# Reshaping a minibinder against a mycobacterial cellulose binding domain-containing protein

The starting design was an 88-residue minibinder that laid its first strand alongside a strand of the target, a cellulose binding domain-containing protein from Mycobacterium.

Target: MISQWNTGFVANYEIANTGSTALDGWKLEFDLPADESVTRAWSSKLSKTGTHYVLTPESYNTTIAPGSSVTVGFQAAQTSTYSAPANCQLNGESCGDGPAPTASVRH

Starting binder: SIKIKMFVLNSGGSIMDALKFLVEQAKKGNMSKKDFMEVVKDILEENGVFASEEEYETMLREMREYTGDDDIFEAFKKALEEARRKNQ

Backbone model:
């Protein structure tokens, strides 16, 4: 039997540069509720203070050229009902509009 | 301008759906094979999904059908075998 996964989730952030100048260096921040915690991140360096998380570039994805993107991700544990990451900031500015995070069951 | 998109796959969803999502990320180059194998192994060990030979074989068959026989499938198979060995 292939069970449901009730104790964690995986997530991606895609950082897309739709402008005409390179983004040289990025810092992505977000909060998780206290009953959730990042246990592993990829394509980025992870740091945490309390319930606040910071993702910073690896050496190979520090610069995002115009028209390009960087995708980073993480695995999180949860001990209660899923709540989406909140207060997303990139380089100190709100992440703005984008597809809403989804927690979903697919058959 | 910079756009941020987030996609989450999910608590309360199928473990197989989460594994398929990770396969897609590895195929796109968004995850190294090493990171992919570690995350897959963590999920499988946490949930104990492959305790039986039948579950192991079903998971391999379904993933092979989903992704085909390539280097990402072989990385998945390695991660599954390592997780299974630890639960034995």
């Amino acid at each position: 039997m292939i069970s449901q996964w009730n104790t964690g989730f995986v997530a991606n952030y895609e950082i897309a540069n739709t402008g005409s100048t390179a983004l040289d260096g990025w810092k992505l921040e977000f909060d998780l509720p206290a009953d959730e915690s990042v246990t592993r991140a990829w394509s980025s360096k992870l740091s945490k203070t309390g319930t606040h998380y910071v993702l910073t570039p690896e050496s190979y994805n520090t610069t995002i050229a115009p028209g390009s993107s960087v995708t980073v991700g993480f695995q999180a544990a949860q001990t209660s009902t899923y709540s989406a990451p909140a207060n997303c900031q990139l380089n100190g500015e709100s992440c703005g509009d984008g597809p809403a995070p989804t927690a979903s069951v697919r058959h | 301008s910079i756009k941020i998109k987030m996609f989450v796959l999910n608590s309360g969803g199928s473990i197989m759906d989460a594994l398929k999502f990770l396969v897609e990320q590895a195929k796109k180059g968004n995850m190294s094979k090493k990171d992919f194998m570690e995350v897959v192994k963590d999920i499988l060990e946490e949930n104990g999904v492959f305790a039986s030979e039948e579950e192991y074989e079903t998971m391999l068959r379904e993933m092979r059908e989903y992704t085909g026989d390539d280097d990402i499938f072989e990385a998945f198979k390695k991660a599954l075998e390592e997780a299974r060995r630890k639960n034995q």

Backbone hydrogen bonds joined the strands along target Val10 to Ala16, while the binder's helices covered target Trp5, Arg40 and Trp42. All structures and binding outcomes here were computed, not measured.

## Round 1

The first substitutions were Ser11Thr, Ile15Val and Gln25Tyr. Binder Ser11 and Gln25 had hydrogen-bonded to target Gln78 and Asn12 respectively, and Ile15 had rested against target Ser3, Gln4 and Trp5.

The modelled interface deteriorated sharply. Both hydrogen bonds vanished, and the shorter valine kept only Trp5, losing a backbone bond to Ser3. Any of these losses could have mattered.

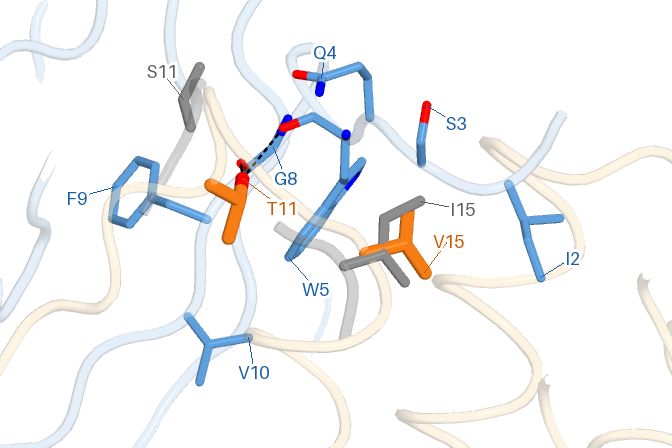
Ser11Thr and Ile15Val are shown near target Ser3 and Trp5, with old side chains gray, new ones orange and target residues blue. These views use one predicted model apiece and draw its polar contacts as dashes; the text counts only contacts that most of the models share.

## Round 2

The starting design next received Ile4Val, Asn10Pro and Asn47Val. Binder Ile4 had touched target Tyr13, Ile15, Leu90 and Cys95; Asn10 had met target Ala103 and Ser104; Asn47 had grazed the target's Trp5 loop.

This version scored above the start and became the current lead. Val4 kept most of its neighbors, Pro10 met target Tyr82, and Val47 settled against Trp5, which also gained a hydrogen bond from binder Glu46. Nonpolar cover for these rings plausibly helped.

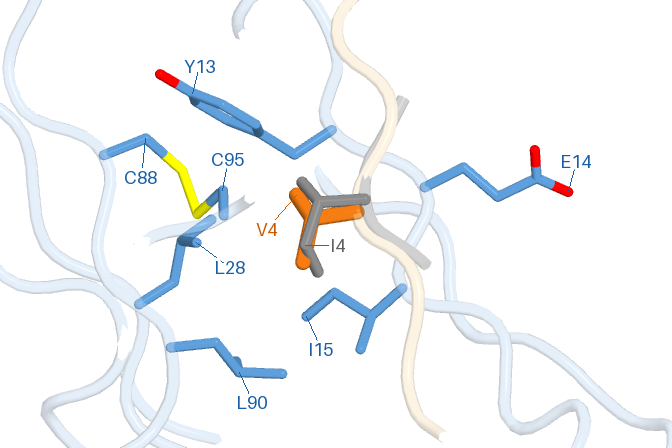
Ile4Val is shown among target Tyr13, Ile15, Leu90 and Cys95.

## Round 3

Lys3Leu, Met16Tyr and Leu22Phe changed side chains that had touched target Thr18, Ile2 and Trp42, respectively.

The trio was predicted to impair binding greatly. Leu3 and Phe22 found extra contacts, but Tyr16 only brushed Ile2, and binder Pro10 left target Tyr82. The bulkier rings may have shifted the fit.

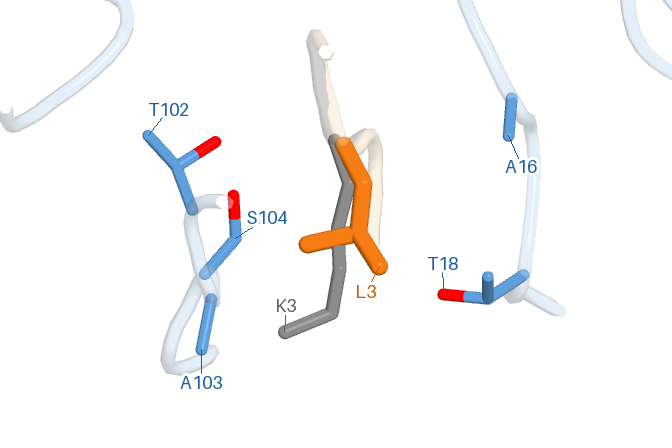
Lys3Leu appears beside target Ala16, Thr18 and Ala103.

## Round 4

Next came Phe7Ser, Asn30Leu and Val49Thr. Binder Phe7 had paired with the backbone of target Asn12, Asn30 had contacted target Ser43 and Thr71, and Val49 had touched target Ser3.

The result scored below the current lead. Positions 7 and 30 kept their contacts, while Thr49 loosened from Ser3 and some packing faded elsewhere. No single cause stood out.

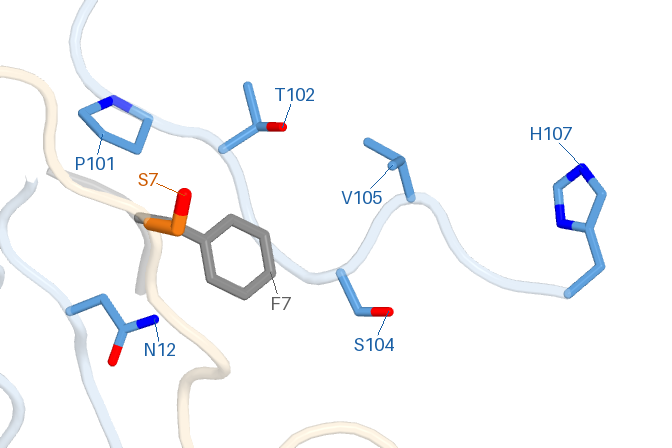
Phe7Ser is drawn with target Asn12, Pro101 and Val105.

## Round 5

Leu22Tyr, Glu46Leu and Ser52Arg followed. Binder Leu22 had leaned on target Trp42, Glu46 had hydrogen-bonded to target Trp5 and Thr7, and Ser52 had lacked a lasting partner.

Predicted binding diminished steeply. Tyr22 turned to target Asn12, and Leu46 could not supply the carboxylate's hydrogen bonds. Losing that polar anchor probably hurt, though the new ring may have too.

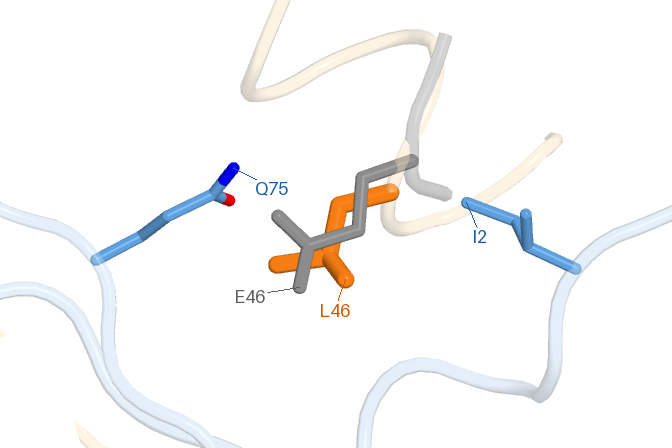
Glu46Leu is shown near target Ile2 and Gln75, with the old binder overlaid on the new pose.

## Round 6

This round combined Leu9Phe, Val39Arg and Glu54Lys. Binder Leu9 had paired with target Val10, Val39 had sat against target Arg40, Trp42 and Gln75, and Glu54 had made no consistent contact.

The design scored far below the current lead. It could not be placed reliably on the target, so its contacts were unknown. Repulsion between the new arginine and target Arg40 was one possible cause.

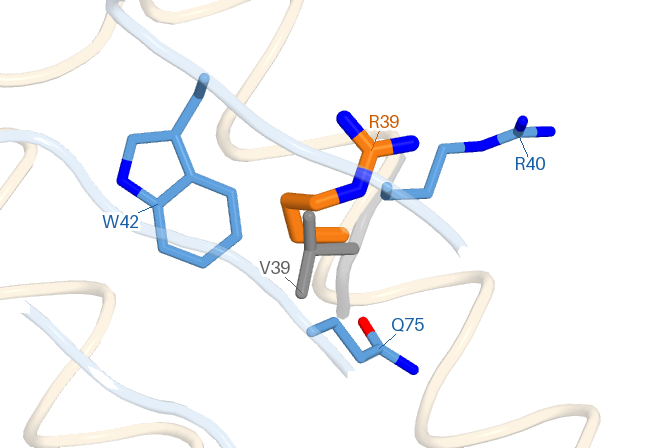
Val39Arg appears with target Arg40, Trp42 and Gln75.

## Round 7

Leu22Ile and Glu38Lys altered the binder's neighbors of target Trp42 and Arg40, respectively.

Predicted binding was about the same, and neither was kept. Ile22 touched both target Val10 and Trp42, while Lys38 lay against Arg40 despite their like charges. Binder Glu38 therefore seemed dispensable, unless the two effects cancelled.

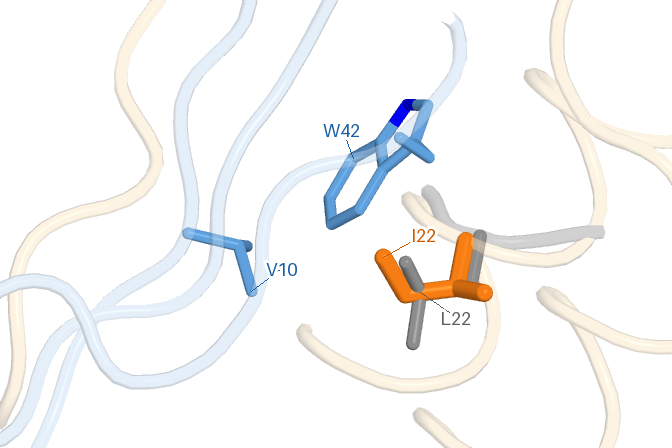
Leu22Ile is shown beside target Val10 and Trp42.

## Round 8

Ser11Pro and Gly13Thr fell in the loop after the binder's strand. Ser11 had touched target Asn6 and hydrogen-bonded to Gln78, and binder Gly13 had paired with the backbone of target Trp5.

The modelled interface improved, and this became the current lead. Pro11 nestled among target Asn6, Phe9, Gln78 and Tyr82, while Thr13 preserved the backbone bond. Proline may have stiffened the loop while covering an aromatic patch, although neither substitution was tested alone.

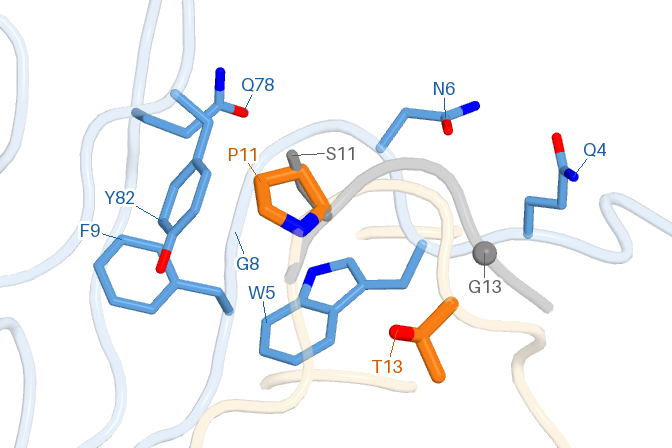
Ser11Pro and Gly13Thr appear with target Trp5, Phe9, Gln78 and Tyr82.

## Round 9

Ile2Val and Lys3Tyr came next. Binder Ile2 had lain against target Asn17, Leu23 and Leu90, and Lys3 had paired with target Ala16.

The variant scored level with the current lead and was set aside. Those contacts survived, and Tyr3 added packing against target Ala16 and Thr18. Backbone pairing perhaps mattered more here than side-chain identity.

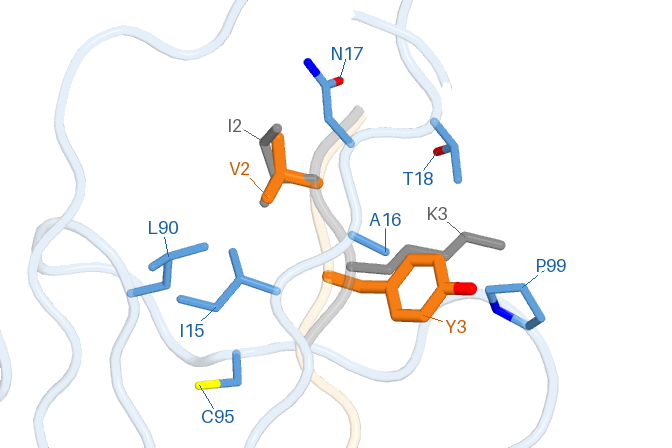
Ile2Val and Lys3Tyr are drawn near target Ala16, Thr18 and Leu90.

## Round 10

Met6Gln, Phe7Lys and Glu46Asp were tried together. Binder Met6 had touched target Tyr13 and Pro85, Phe7 had paired with target Asn12, and Glu46 had bonded to target Trp5 and Thr7.

Predicted binding hardly moved, so the current lead stayed. Gln6 added a hydrogen bond to Tyr13, while Lys7 and Asp46 retained the existing bonds, which likely explained the tolerance.

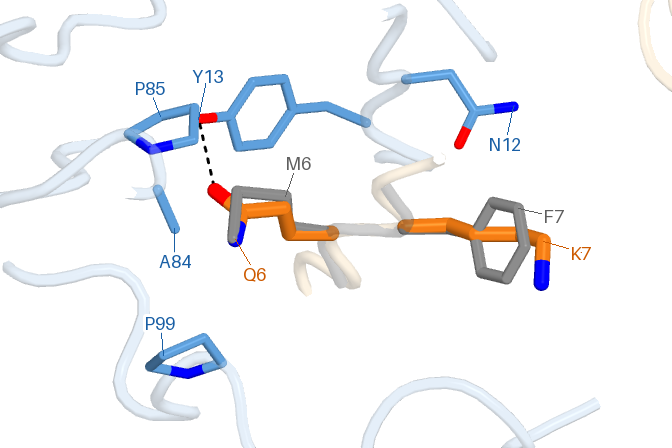
Met6Gln and Phe7Lys are shown with target Asn12, Tyr13 and Pro85.

## Round 11

Phe7Lys returned, opposite target Asn12, with Ile15Glu and Asp42Asn. Binder Ile15 had covered target Ser3 through Trp5, and Asp42 had formed a salt bridge with target Arg40.

The modelled interface deteriorated severely. Glu15 held only Ser3, and neutral Asn42 traded the bridge for a hydrogen bond to target Gln75. Since Lys7 kept its pairing and had been tolerated before, the lost hydrophobic cover and charge pair were the likelier causes.

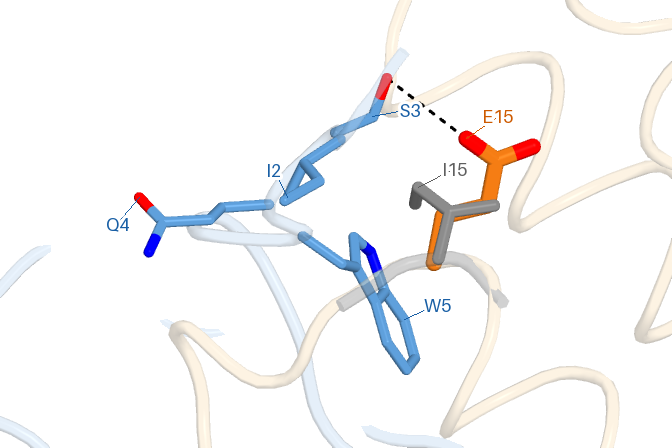
Ile15Glu appears beside target Ser3, Gln4 and Trp5.

## Round 12

The substitutions were Ser1Thr, Gln25Ser and Asn30Ser. Binder Ser1 had bonded to target Thr18 and Gly19, Gln25 to target Asn12, and Asn30 to target Ser43.

Together they were predicted to diminish binding greatly. Yet only a side-chain hydrogen bond to Thr18 disappeared, so the contacts did not explain the size of the drop.

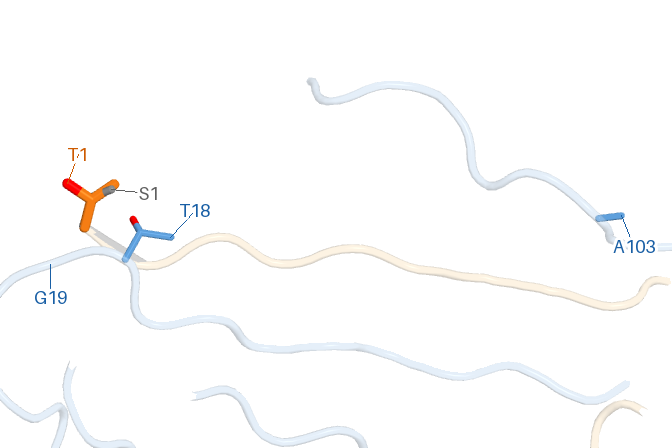
Ser1Thr is drawn near target Thr18 and Gly19.

## Round 13

Phe7Lys and Glu46Asp were now tried as a pair, replacing the binder's partners for target Asn12 and for target Trp5 and Thr7.

The modelled interface held steady, leaving the current lead in place. The hydrogen bonds persisted, although Asp46 no longer lay against Trp5. A shorter carboxylate apparently sufficed.

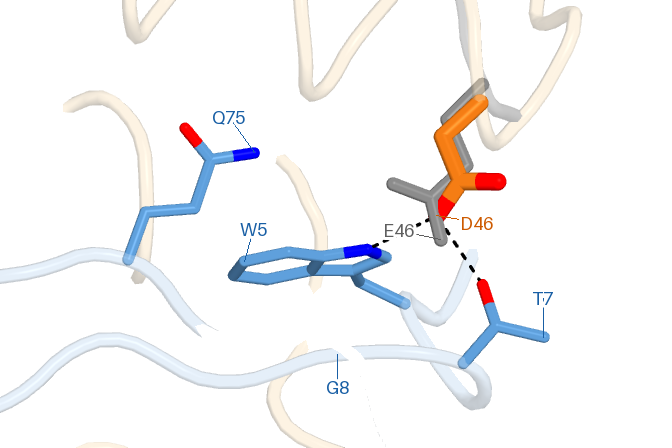
Glu46Asp is shown with target Trp5 and Thr7.

## Round 14

Ile2Val accompanied Phe7Lys. Binder Ile2 had touched target Asn17, Leu23 and Leu90, while Phe7 had paired with target Asn12.

This design scored about even with the current lead and was not adopted. Val2 lost Asn17 but kept both leucines, and Lys7 kept the backbone bond, suggesting that the essentials remained.

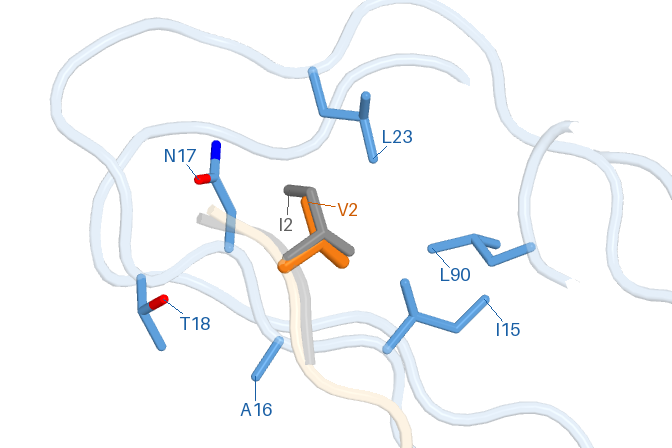
Ile2Val appears among target Asn17, Leu23 and Leu90.

## Round 15

Pro11Glu came with Glu55Asn. Binder Pro11 had occupied the patch around target Phe9 and Tyr82, and Glu55 had hydrogen-bonded to the backbone of target Met1.

The pair was predicted to impair binding heavily. Glu11 bonded to target Gln78 but left Asn6 and Phe9, and binder Asn55 released Met1. A new hydrogen bond seemingly could not offset those losses.

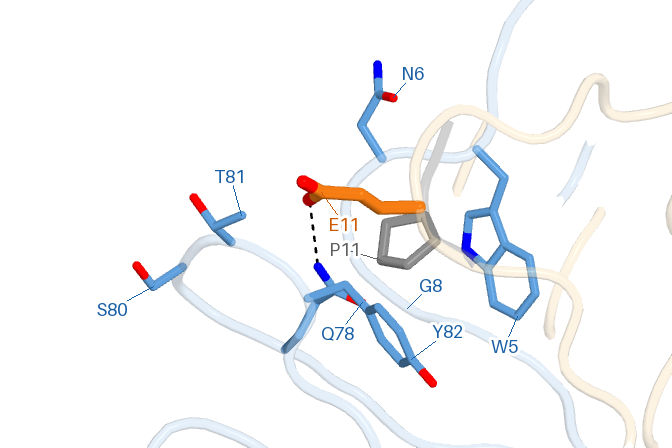
Pro11Glu is drawn with target Asn6, Gln78 and Tyr82.

## Round 16

Leu9Tyr, Val39Leu and Glu46Asp were combined. Binder Leu9 had touched target Val10, Val39 had met target Arg40 and Trp42, and Glu46 had bonded to target Trp5 and Thr7.

The variant scored far below the current lead. All three positions kept their partners, but binder Ile15 slipped off target Gln4 and Trp5. With Asp46 tolerated earlier, added bulk at 9 or 39 probably disturbed the fit.

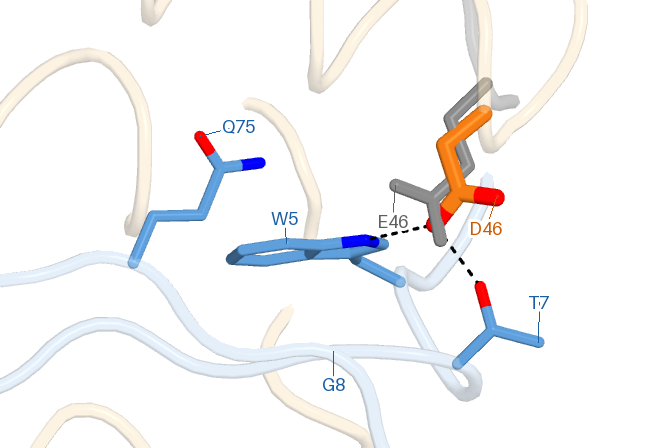
Glu46Asp appears near target Trp5, Thr7 and Gln75.

## The best design and its lessons

The best design came from round 8, carrying Ile4Val, Asn10Pro, Ser11Pro, Gly13Thr and Asn47Val. Its confidently modelled interface scored far above the start.

Final binder: SIKVKMFVLPPGTSIMDALKFLVEQAKKGNMSKKDFMEVVKDILEEVGVFASEEEYETMLREMREYTGDDDIFEAFKKALEEARRKNQ

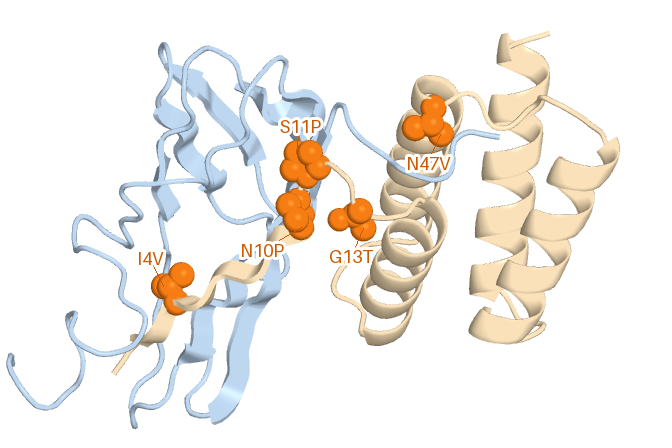
The final complex is shown with the target pale blue, the binder pale orange and the substituted side chains as orange spheres.

The predictions favored a binder strand paired with the target's backbone, with nonpolar side chains at 2 and 4 and latitude at 6 and 7. They favored prolines at 10 and 11 against target Tyr82, and hydrophobic Ile15, Ile43 and Val47 around target Trp5. The preferred designs also kept a carboxylate of either length at 46, Asp42 facing target Arg40, Gln25 facing target Asn12, and Glu55 facing target Met1.

They disfavored designs with aromatic rings at binder positions 9 or 22, larger residues at 39, a smaller or charged residue at 15, glutamate at 11, or no acid at 42 or 46. Because substitutions always came in groups, each of these preferences remained an inference.